Biochemist: The target is a YslB family protein from Bacillus, possibly a single domain of it: MKQSSVKDQLSQFEHLHTSGIAYELIREILIPDLLGQELPSILYWSGKNIARKYPLSTIEEIIQFFKDAGWGELSILEQKSSEIQFELSGDFITARNQSRKGVSYQLEAGFIAQQIEFIQQMLTEAFEEQKKRHNKVLFTARWDKKDPLI

The starting minibinder is: SDEERAKKEAAEAEVRLKKNMKETLKRYVRDTRNSKKLSEEEKKAALKFTSDLSKIVKGMEPYLPALLLPVARTQSRPRKFRGEN

Predicted complex (target, then binder):
Amino acid sequence: MKQSSVKDQLSQFEHLHTSGIAYELIREILIPDLLGQELPSILYWSGKNIARKYPLSTIEEIIQFFKDAGWGELSILEQKSSEIQFELSGDFITARNQSRKGVSYQLEAGFIAQQIEFIQQMLTEAFEEQKKRHNKVLFTARWDKKDPLI
Amino acid sequence: SDEERAKKEAAEAEVRLKKNMKETLKRYVRDTRNSKKLSEEEKKAALKFTSDLSKIVKGMEPYLPALLLPVARTQSRPRKFRGEN
Repeated sequence: MKQSSVKDQLSQFEHLHTSGIAYELIREILIPDLLGQELPSILYWSGKNIARKYPLSTIEEIIQFFKDAGWGELSILEQKSSEIQFELSGDFITARNQSRKGVSYQLEAGFIAQQIEFIQQMLTEAFEEQKKRHNKVLFTARWDKKDPLI
Repeated sequence: SDEERAKKEAAEAEVRLKKNMKETLKRYVRDTRNSKKLSEEEKKAALKFTSDLSKIVKGMEPYLPALLLPVARTQSRPRKFRGEN
């Protein structure tokens, strides 16, 4: 890895704005065209890799990252002993539901999984469920207390 | 074994991914060249973009095994819920 962290590299872009079309062209047209059948699995792994390069310490930081990255408004729906449920909404979520099929949120799921794994110190996986009628995406992060990382 | 299955799945995924990326880039080039709506300047820019993307994809090919094995290992583990308890 180069000397500068991903956080340092991304900080240079905090004041820049991009159009929704520019973002969507890369995220939902170019990348899916290139990756084809492997898209969901690569996105999930890539989300984990982003989290490893951009580690966060709290759920509130995860929520803020979603806003900063343009991924949408993330909130905690329910928190249980071995599971946290998140709900994602936003203009991209709504727009994708109106005009598209086959959208994958595995990037966000992998990011959440890895960040929760850091926070909980337990092996964590995350699952997406798209609530298209309500323009929401549910992410369920689950860990097993019997599988500590450290 | 699960590790042997993961290696086989990673190799199969590598073949599918390379084929899909190659076919997609060929289609981008063909569609750009055949466009009746793009100006010559727009075609030149789109072909330049596609050429640059092709170089990136080619540079990634040696690293695909290292990318795909962790992905296959994740998928080869049981999908069992790791429980609330």

Structural biologist: All the structures and binding effects here are model predictions, not experimental findings.

Biochemist: The first round is Arg16Lys, in the binder's first helix. Does it make association with the target less stable?

Structural biologist: The starting design has no reliable pose, so Arg16 has no known partners. Yes, predicted association becomes less stable. Lysine keeps the positive charge, but this variant cannot be placed either, so contacts offer no explanation.

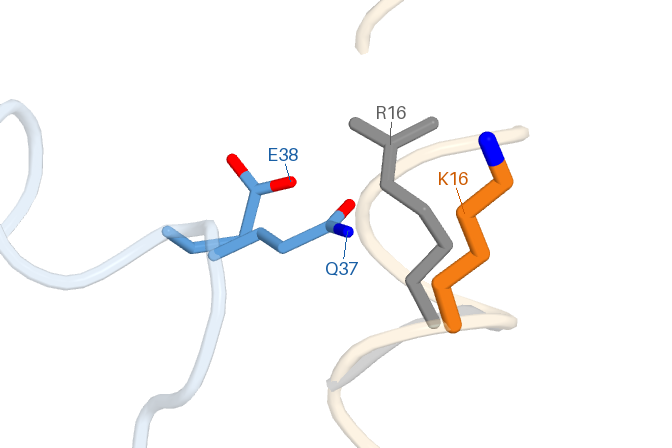
Arg16Lys near target Gln37 and Glu38, with the old side chain gray, the new one orange and target residues blue. Dashes in these pictures mark polar contacts in a single prediction; the text follows the consensus of the predictions, so the two can differ.

Biochemist: Does Leu53Gln, in the binder's second helix, leave binding unchanged?

Structural biologist: Leu53's contacts are likewise unknown. No, predicted binding goes down, and the pose stays uncertain. Losing a hydrophobic side chain may weaken the binder's core or its interface.

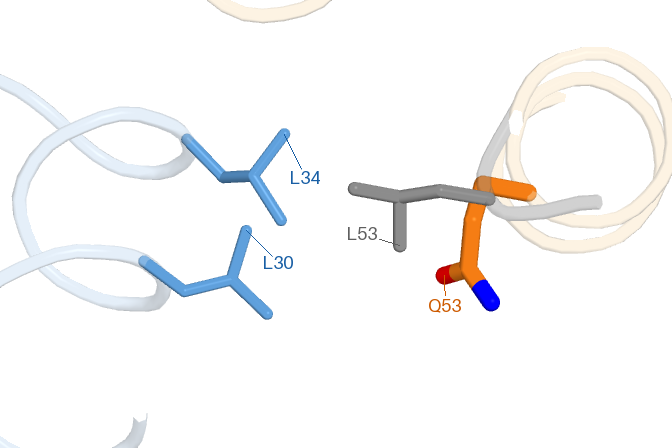
Leu53Gln with target Leu30 and Leu34.

Biochemist: Does Glu84Gln, in the binder's tail, enhance binding?

Structural biologist: Glu84 has no assignable partner either. Yes, it enhances predicted binding and is carried forward. The binder now has a credible pose, yet Gln84 makes no consistent contact with the target. Removing a negative charge might help beside an acidic surface, but contacts don't explain the gain.

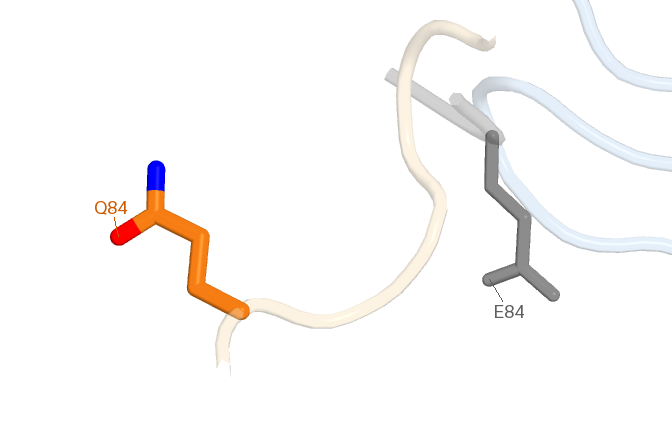
Glu84Gln, with the old binder laid onto the new pose and no target residue close enough to draw.

Biochemist: Would swapping the best design so far for its Ala13Tyr variant improve our hit?

Structural biologist: Binder Ala13, in the first helix, rests against target Glu38. No, the prediction is a large setback, and the pose becomes unreliable. An aromatic ring probably needs more room than alanine's methyl group occupies.

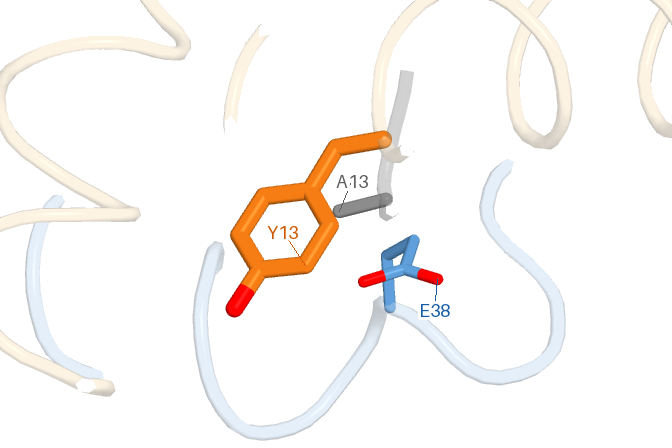
Ala13Tyr with target Glu38.

Biochemist: Does Thr24Gln make the association less stable?

Structural biologist: Thr24, further along the binder's first helix, lies against target Asp33 and hydrogen-bonds to its backbone. Yes, predicted association is much less stable, with no dependable pose. Glutamine can also donate hydrogen bonds, but may be too long for such a close approach.

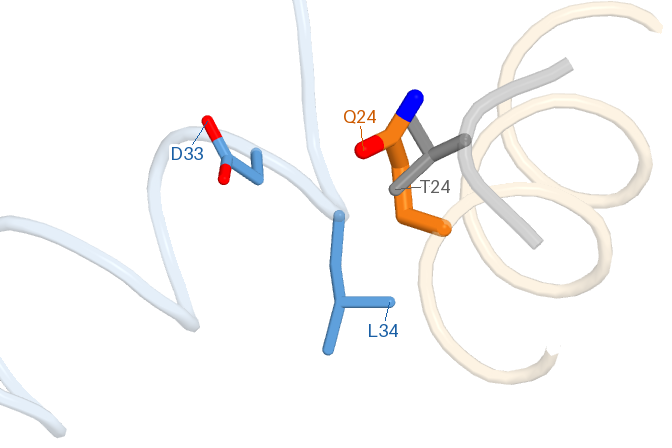
Thr24Gln with target Asp33 and Leu34.

Biochemist: Does Leu67Phe leave binding unchanged?

Structural biologist: Leu67, in the binder's second helix, touches target Ile42. No, computed binding goes down, and the placement becomes uncertain. Both side chains are hydrophobic, so the flat ring may simply fit less well than branched leucine.

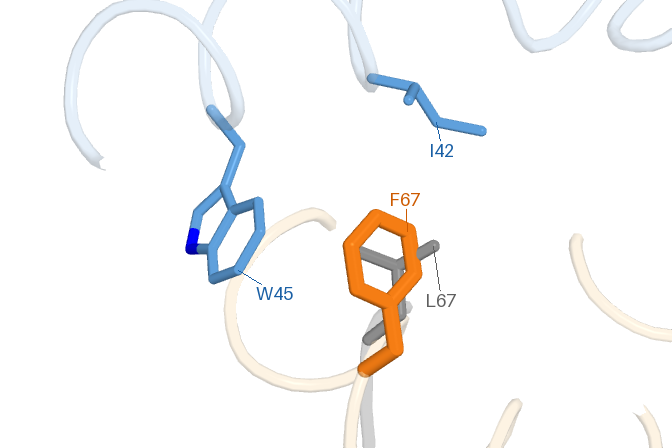
Leu67Phe with target Ile42 and Trp45.

Biochemist: Back at binder position 24, does Thr24Phe enhance binding?

Structural biologist: It replaces the same threonine that holds target Asp33's backbone. No, it sharply reduces predicted binding and leaves no trustworthy pose. Phenylalanine cannot make that side-chain hydrogen bond and, like glutamine, is larger. The site seems to want something small and polar.

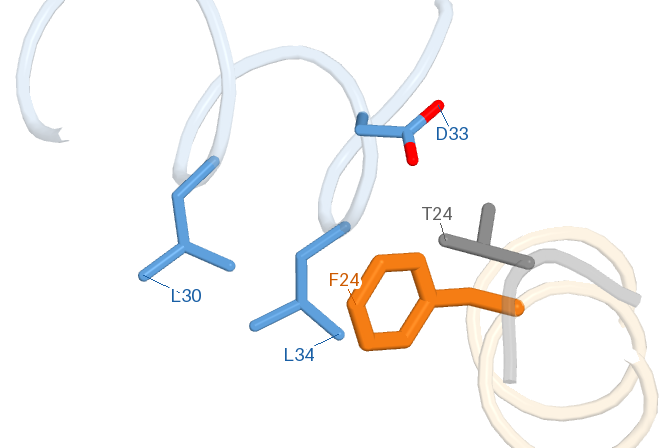
Thr24Phe with target Leu30, Asp33 and Leu34.

Biochemist: Would swapping in Pro78Arg improve our hit?

Structural biologist: Pro78, late in the binder's second helix, has no persistent target contact. Yes, the predicted improvement is large, and the variant becomes the best design so far. Arg78 lies against target Tyr44, Glu125 and Phe127, and hydrogen-bonds to Gln106 and the backbone of Ala126.

Biochemist: What happens around it?

Structural biologist: Binder Leu67, Val71 and Thr74 gain contacts with target Trp45, Ile42 and Lys48, respectively. Binder Arg77 leaves target Leu123 and Glu125, and binder Lys80 loses its salt bridge to target Asp144. Arginine probably anchors the helix by pairing a long stem, suited to aromatic neighbors, with a hydrogen-bonding tip. Removing proline may also steady the helix.

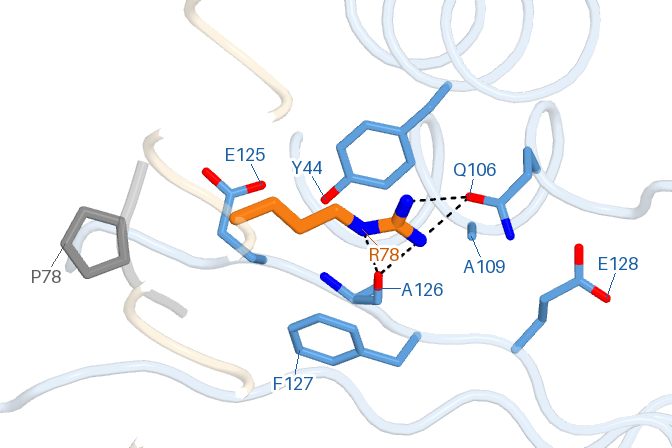
Pro78Arg, with the old binder laid onto the new pose, among target residues including Tyr44, Gln106, Glu125, Ala126 and Phe127.

Biochemist: Does Ala13Leu make the association less stable?

Structural biologist: Binder Ala13 still sits against target Glu38. Yes, modelled association is far less stable. Leucine keeps that contact, and binder Arg16 also comes to lie against Glu38, so no lost contact explains it. As with tyrosine, I suspect excess bulk beside a charged group.

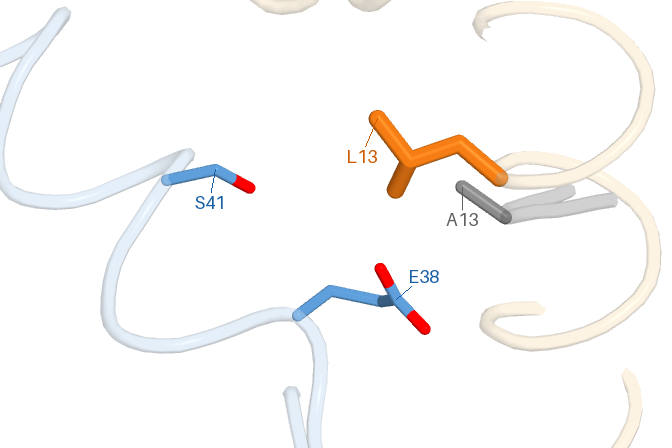
Ala13Leu with target Glu38 and Ser41.

Biochemist: Does Val71Met leave binding unchanged?

Structural biologist: Val71, in the binder's second helix, nestles among target Ser41, Ile42 and Trp45. No, predicted binding falls. Methionine keeps those partners, and binder Arg77 and Phe81 gain target Leu123 and Thr124, respectively. But binder Leu67, Leu68 and Thr74 lose target Trp45, Ile42 and Lys48. The longer side chain may prop this stretch of helix away.

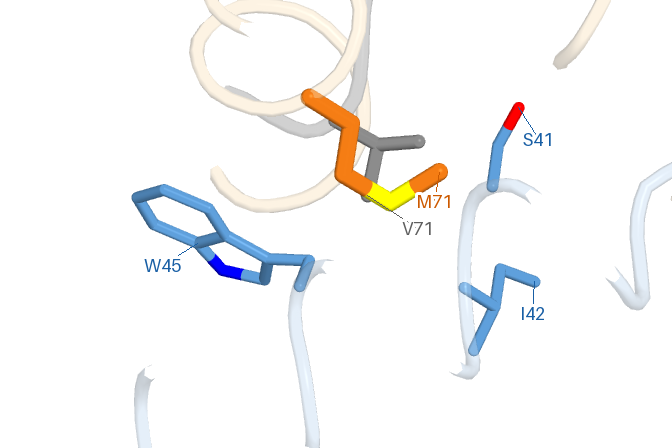
Val71Met with target Ser41, Ile42 and Trp45.

Biochemist: Does Thr74Val enhance binding?

Structural biologist: Thr74, one turn along the same binder helix, touches target Tyr44 and Lys48. No, predicted binding is essentially unaltered, and threonine stays. Valine has a similar shape and the same partners, suggesting that the hydroxyl matters little here.

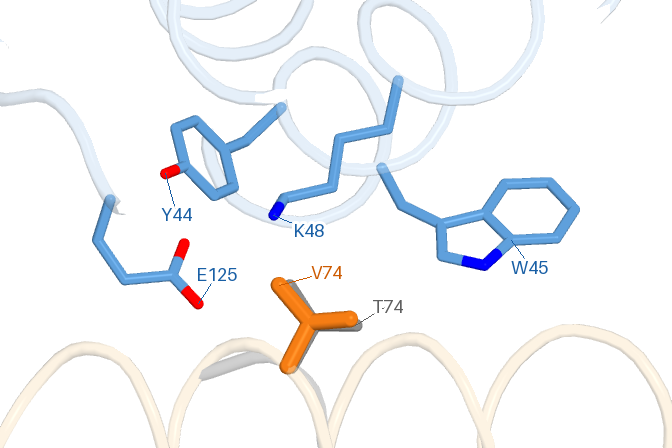
Thr74Val with target Tyr44, Trp45, Lys48 and Glu125.

Biochemist: Would swapping the best design so far for the Ala13Phe variant improve our hit?

Structural biologist: This again replaces the binder alanine beside target Glu38. No, it is a large predicted setback. Phenylalanine touches Glu38, but binder Leu17 no longer does. Tyrosine, leucine and phenylalanine all fare badly, which points to size as the shared problem.

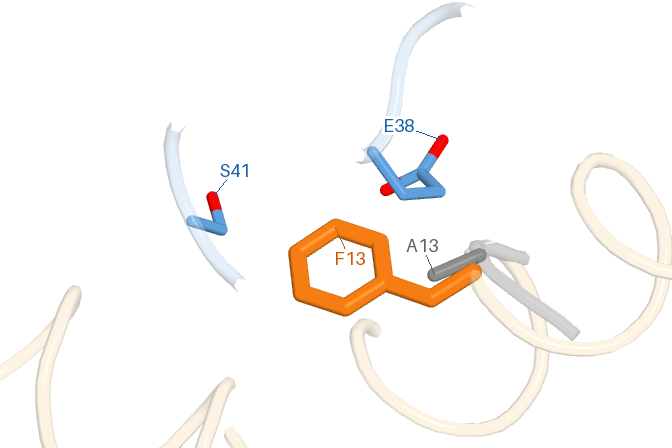
Ala13Phe with target Glu38 and Ser41.

Biochemist: Does Leu67Arg make the association less stable?

Structural biologist: Binder Leu67 now leans on target Trp45. Yes, computed association is far less stable, and the pose is no longer reliable. A charge probably suits this hydrophobic patch poorly. Together with the phenylalanine result, that suggests both shape and nonpolar character matter.

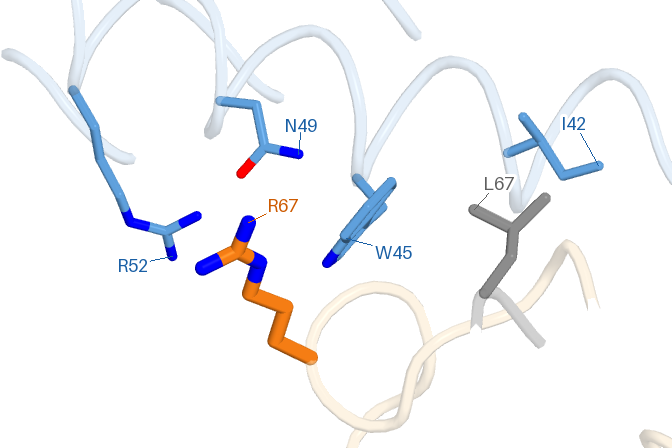
Leu67Arg, with the variant laid onto the earlier design's pose, near target Ile42, Trp45, Asn49 and Arg52.

Biochemist: Does Tyr28Val leave binding unchanged?

Structural biologist: Tyr28, in the binder's first helix, touches target Leu30 and hydrogen-bonds to Asp33. No, predicted binding drops. Valine makes no lasting target contact, presumably because it lacks both the ring's reach and the hydroxyl.

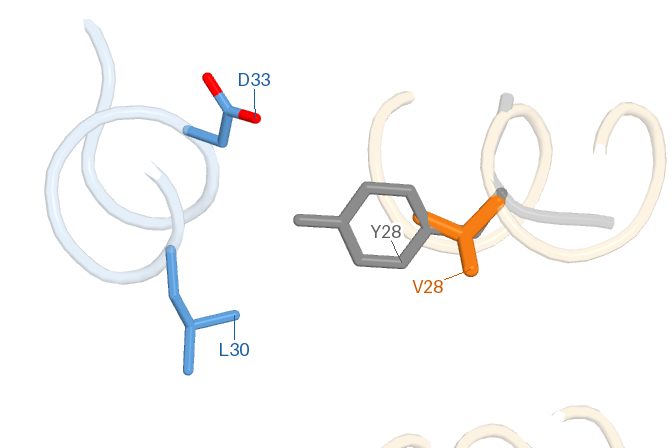
Tyr28Val with target Leu30 and Asp33.

Biochemist: Does Arg16Ser enhance binding?

Structural biologist: In the current pose, binder Arg16 lies along target Gln37 and forms a salt bridge with Glu38. No, it reduces predicted binding. Serine hydrogen-bonds to both and touches Glu38, but the salt bridge is gone, as is binder Leu17's contact with Glu38. Since lysine also does worse, albeit in the starting design, arginine's reach and broad guanidinium group may matter beyond charge alone.

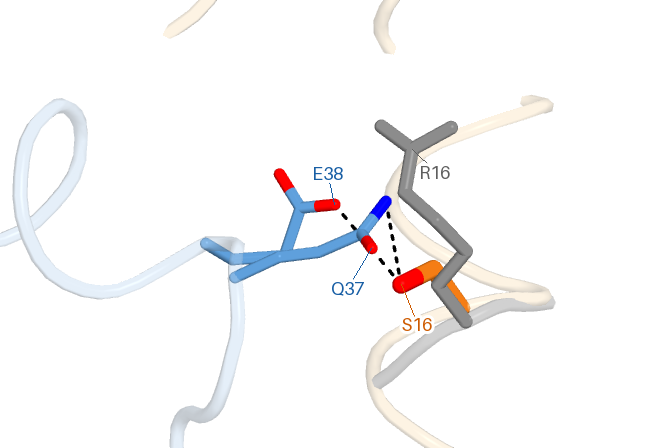
Arg16Ser with target Gln37 and Glu38.

Biochemist: Would swapping in Pro70Tyr improve our hit?

Structural biologist: Pro70, in the binder's second helix, rests on target Trp45. No, it is predicted to be a lateral change, so it is not kept. Tyrosine also rests on Trp45, and binder Arg77 regains target Glu125. The larger ring apparently fits but adds little.

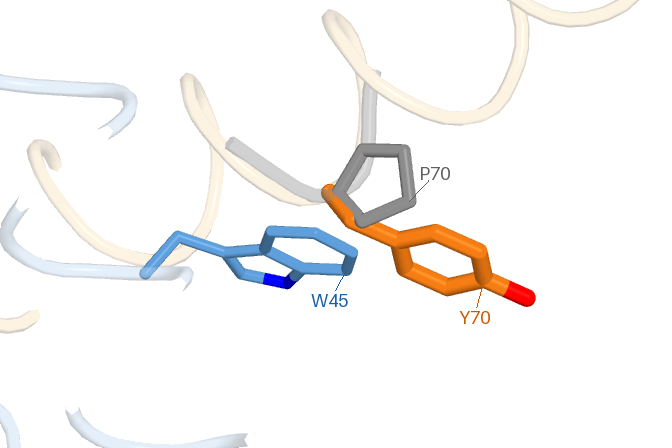
Pro70Tyr with target Trp45.

Biochemist: Does Pro70Gln make the association less stable?

Structural biologist: It replaces that same binder proline against target Trp45. No, predicted association becomes more stable, and the change is kept. Glutamine preserves the contact and adds a hydrogen bond to Trp45. Binder Arg77 gains a salt bridge to target Glu117 and a hydrogen bond to the backbone of Thr124. Tyrosine also removes the proline without a gain, so these polar interactions are the likelier cause.

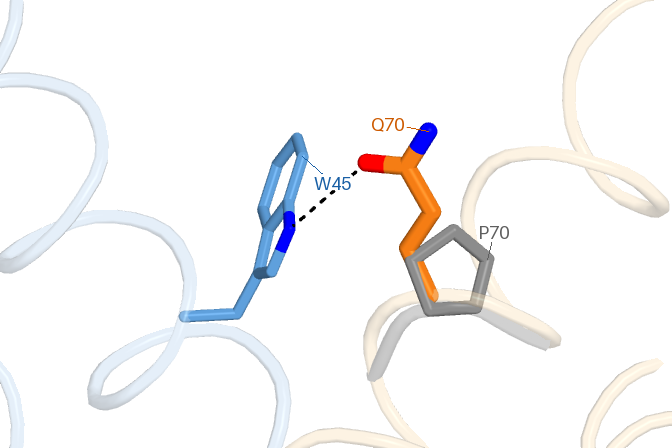
Pro70Gln with target Trp45.

Biochemist: Which design is best overall?

Structural biologist: Pro70Gln/Pro78Arg/Glu84Gln. It is predicted to bind far better than the start, with a confidently modelled interface. Its sequence is: SDEERAKKEAAEAEVRLKKNMKETLKRYVRDTRNSKKLSEEEKKAALKFTSDLSKIVKGMEPYLPALLLQVARTQSRRRKFRGQN

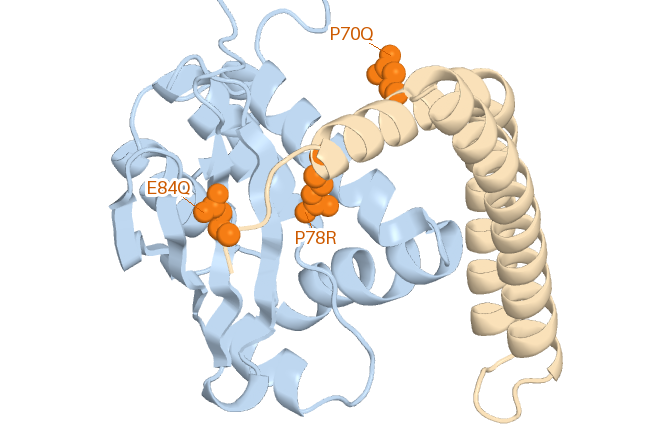
The final complex, with the target pale blue, the binder pale orange and side chains that differ from the start as orange spheres.

Biochemist: So what does this target want from a binder?

Structural biologist: The predictions favor two helices with different jobs. The first follows target residues Leu30 to Glu38. It does best with tiny Ala13 and charged Arg16 at target Glu38, small polar Thr24 at the backbone of target Asp33, and Tyr28 reaching target Leu30 and Asp33. Binder Leu17, Met21 and Leu53 cover target Leu34 and Leu35, while binder Asn20 and Arg27 add backbone hydrogen bonds and a salt bridge, respectively. Of those five, only Leu53 is varied.

The second helix meets target Ile42, Tyr44 and Trp45. There the predictions favor aliphatic Leu67, compact Val71, threonine or valine at 74, and Gln70 hydrogen-bonding to target Trp45. Binder Arg78 brings the largest predicted gain, reaching target Tyr44, Gln106 and the strand from Glu125 to Phe127. Binder Arg77 pairs with target Glu117 and Glu125, despite the like charge of target Lys48 nearby, and binder Phe81 lies across the target's strands.

Biochemist: And what should the binder avoid?

Structural biologist: The predictions most strongly disfavor bulk at binder positions 13 and 24 and arginine at 67. They also go against phenylalanine at 67, methionine at 71, glutamine at 53, and shortening Arg16 or Tyr28. They favor keeping the close-fitting side chains and adding polar ones where a target partner is within reach.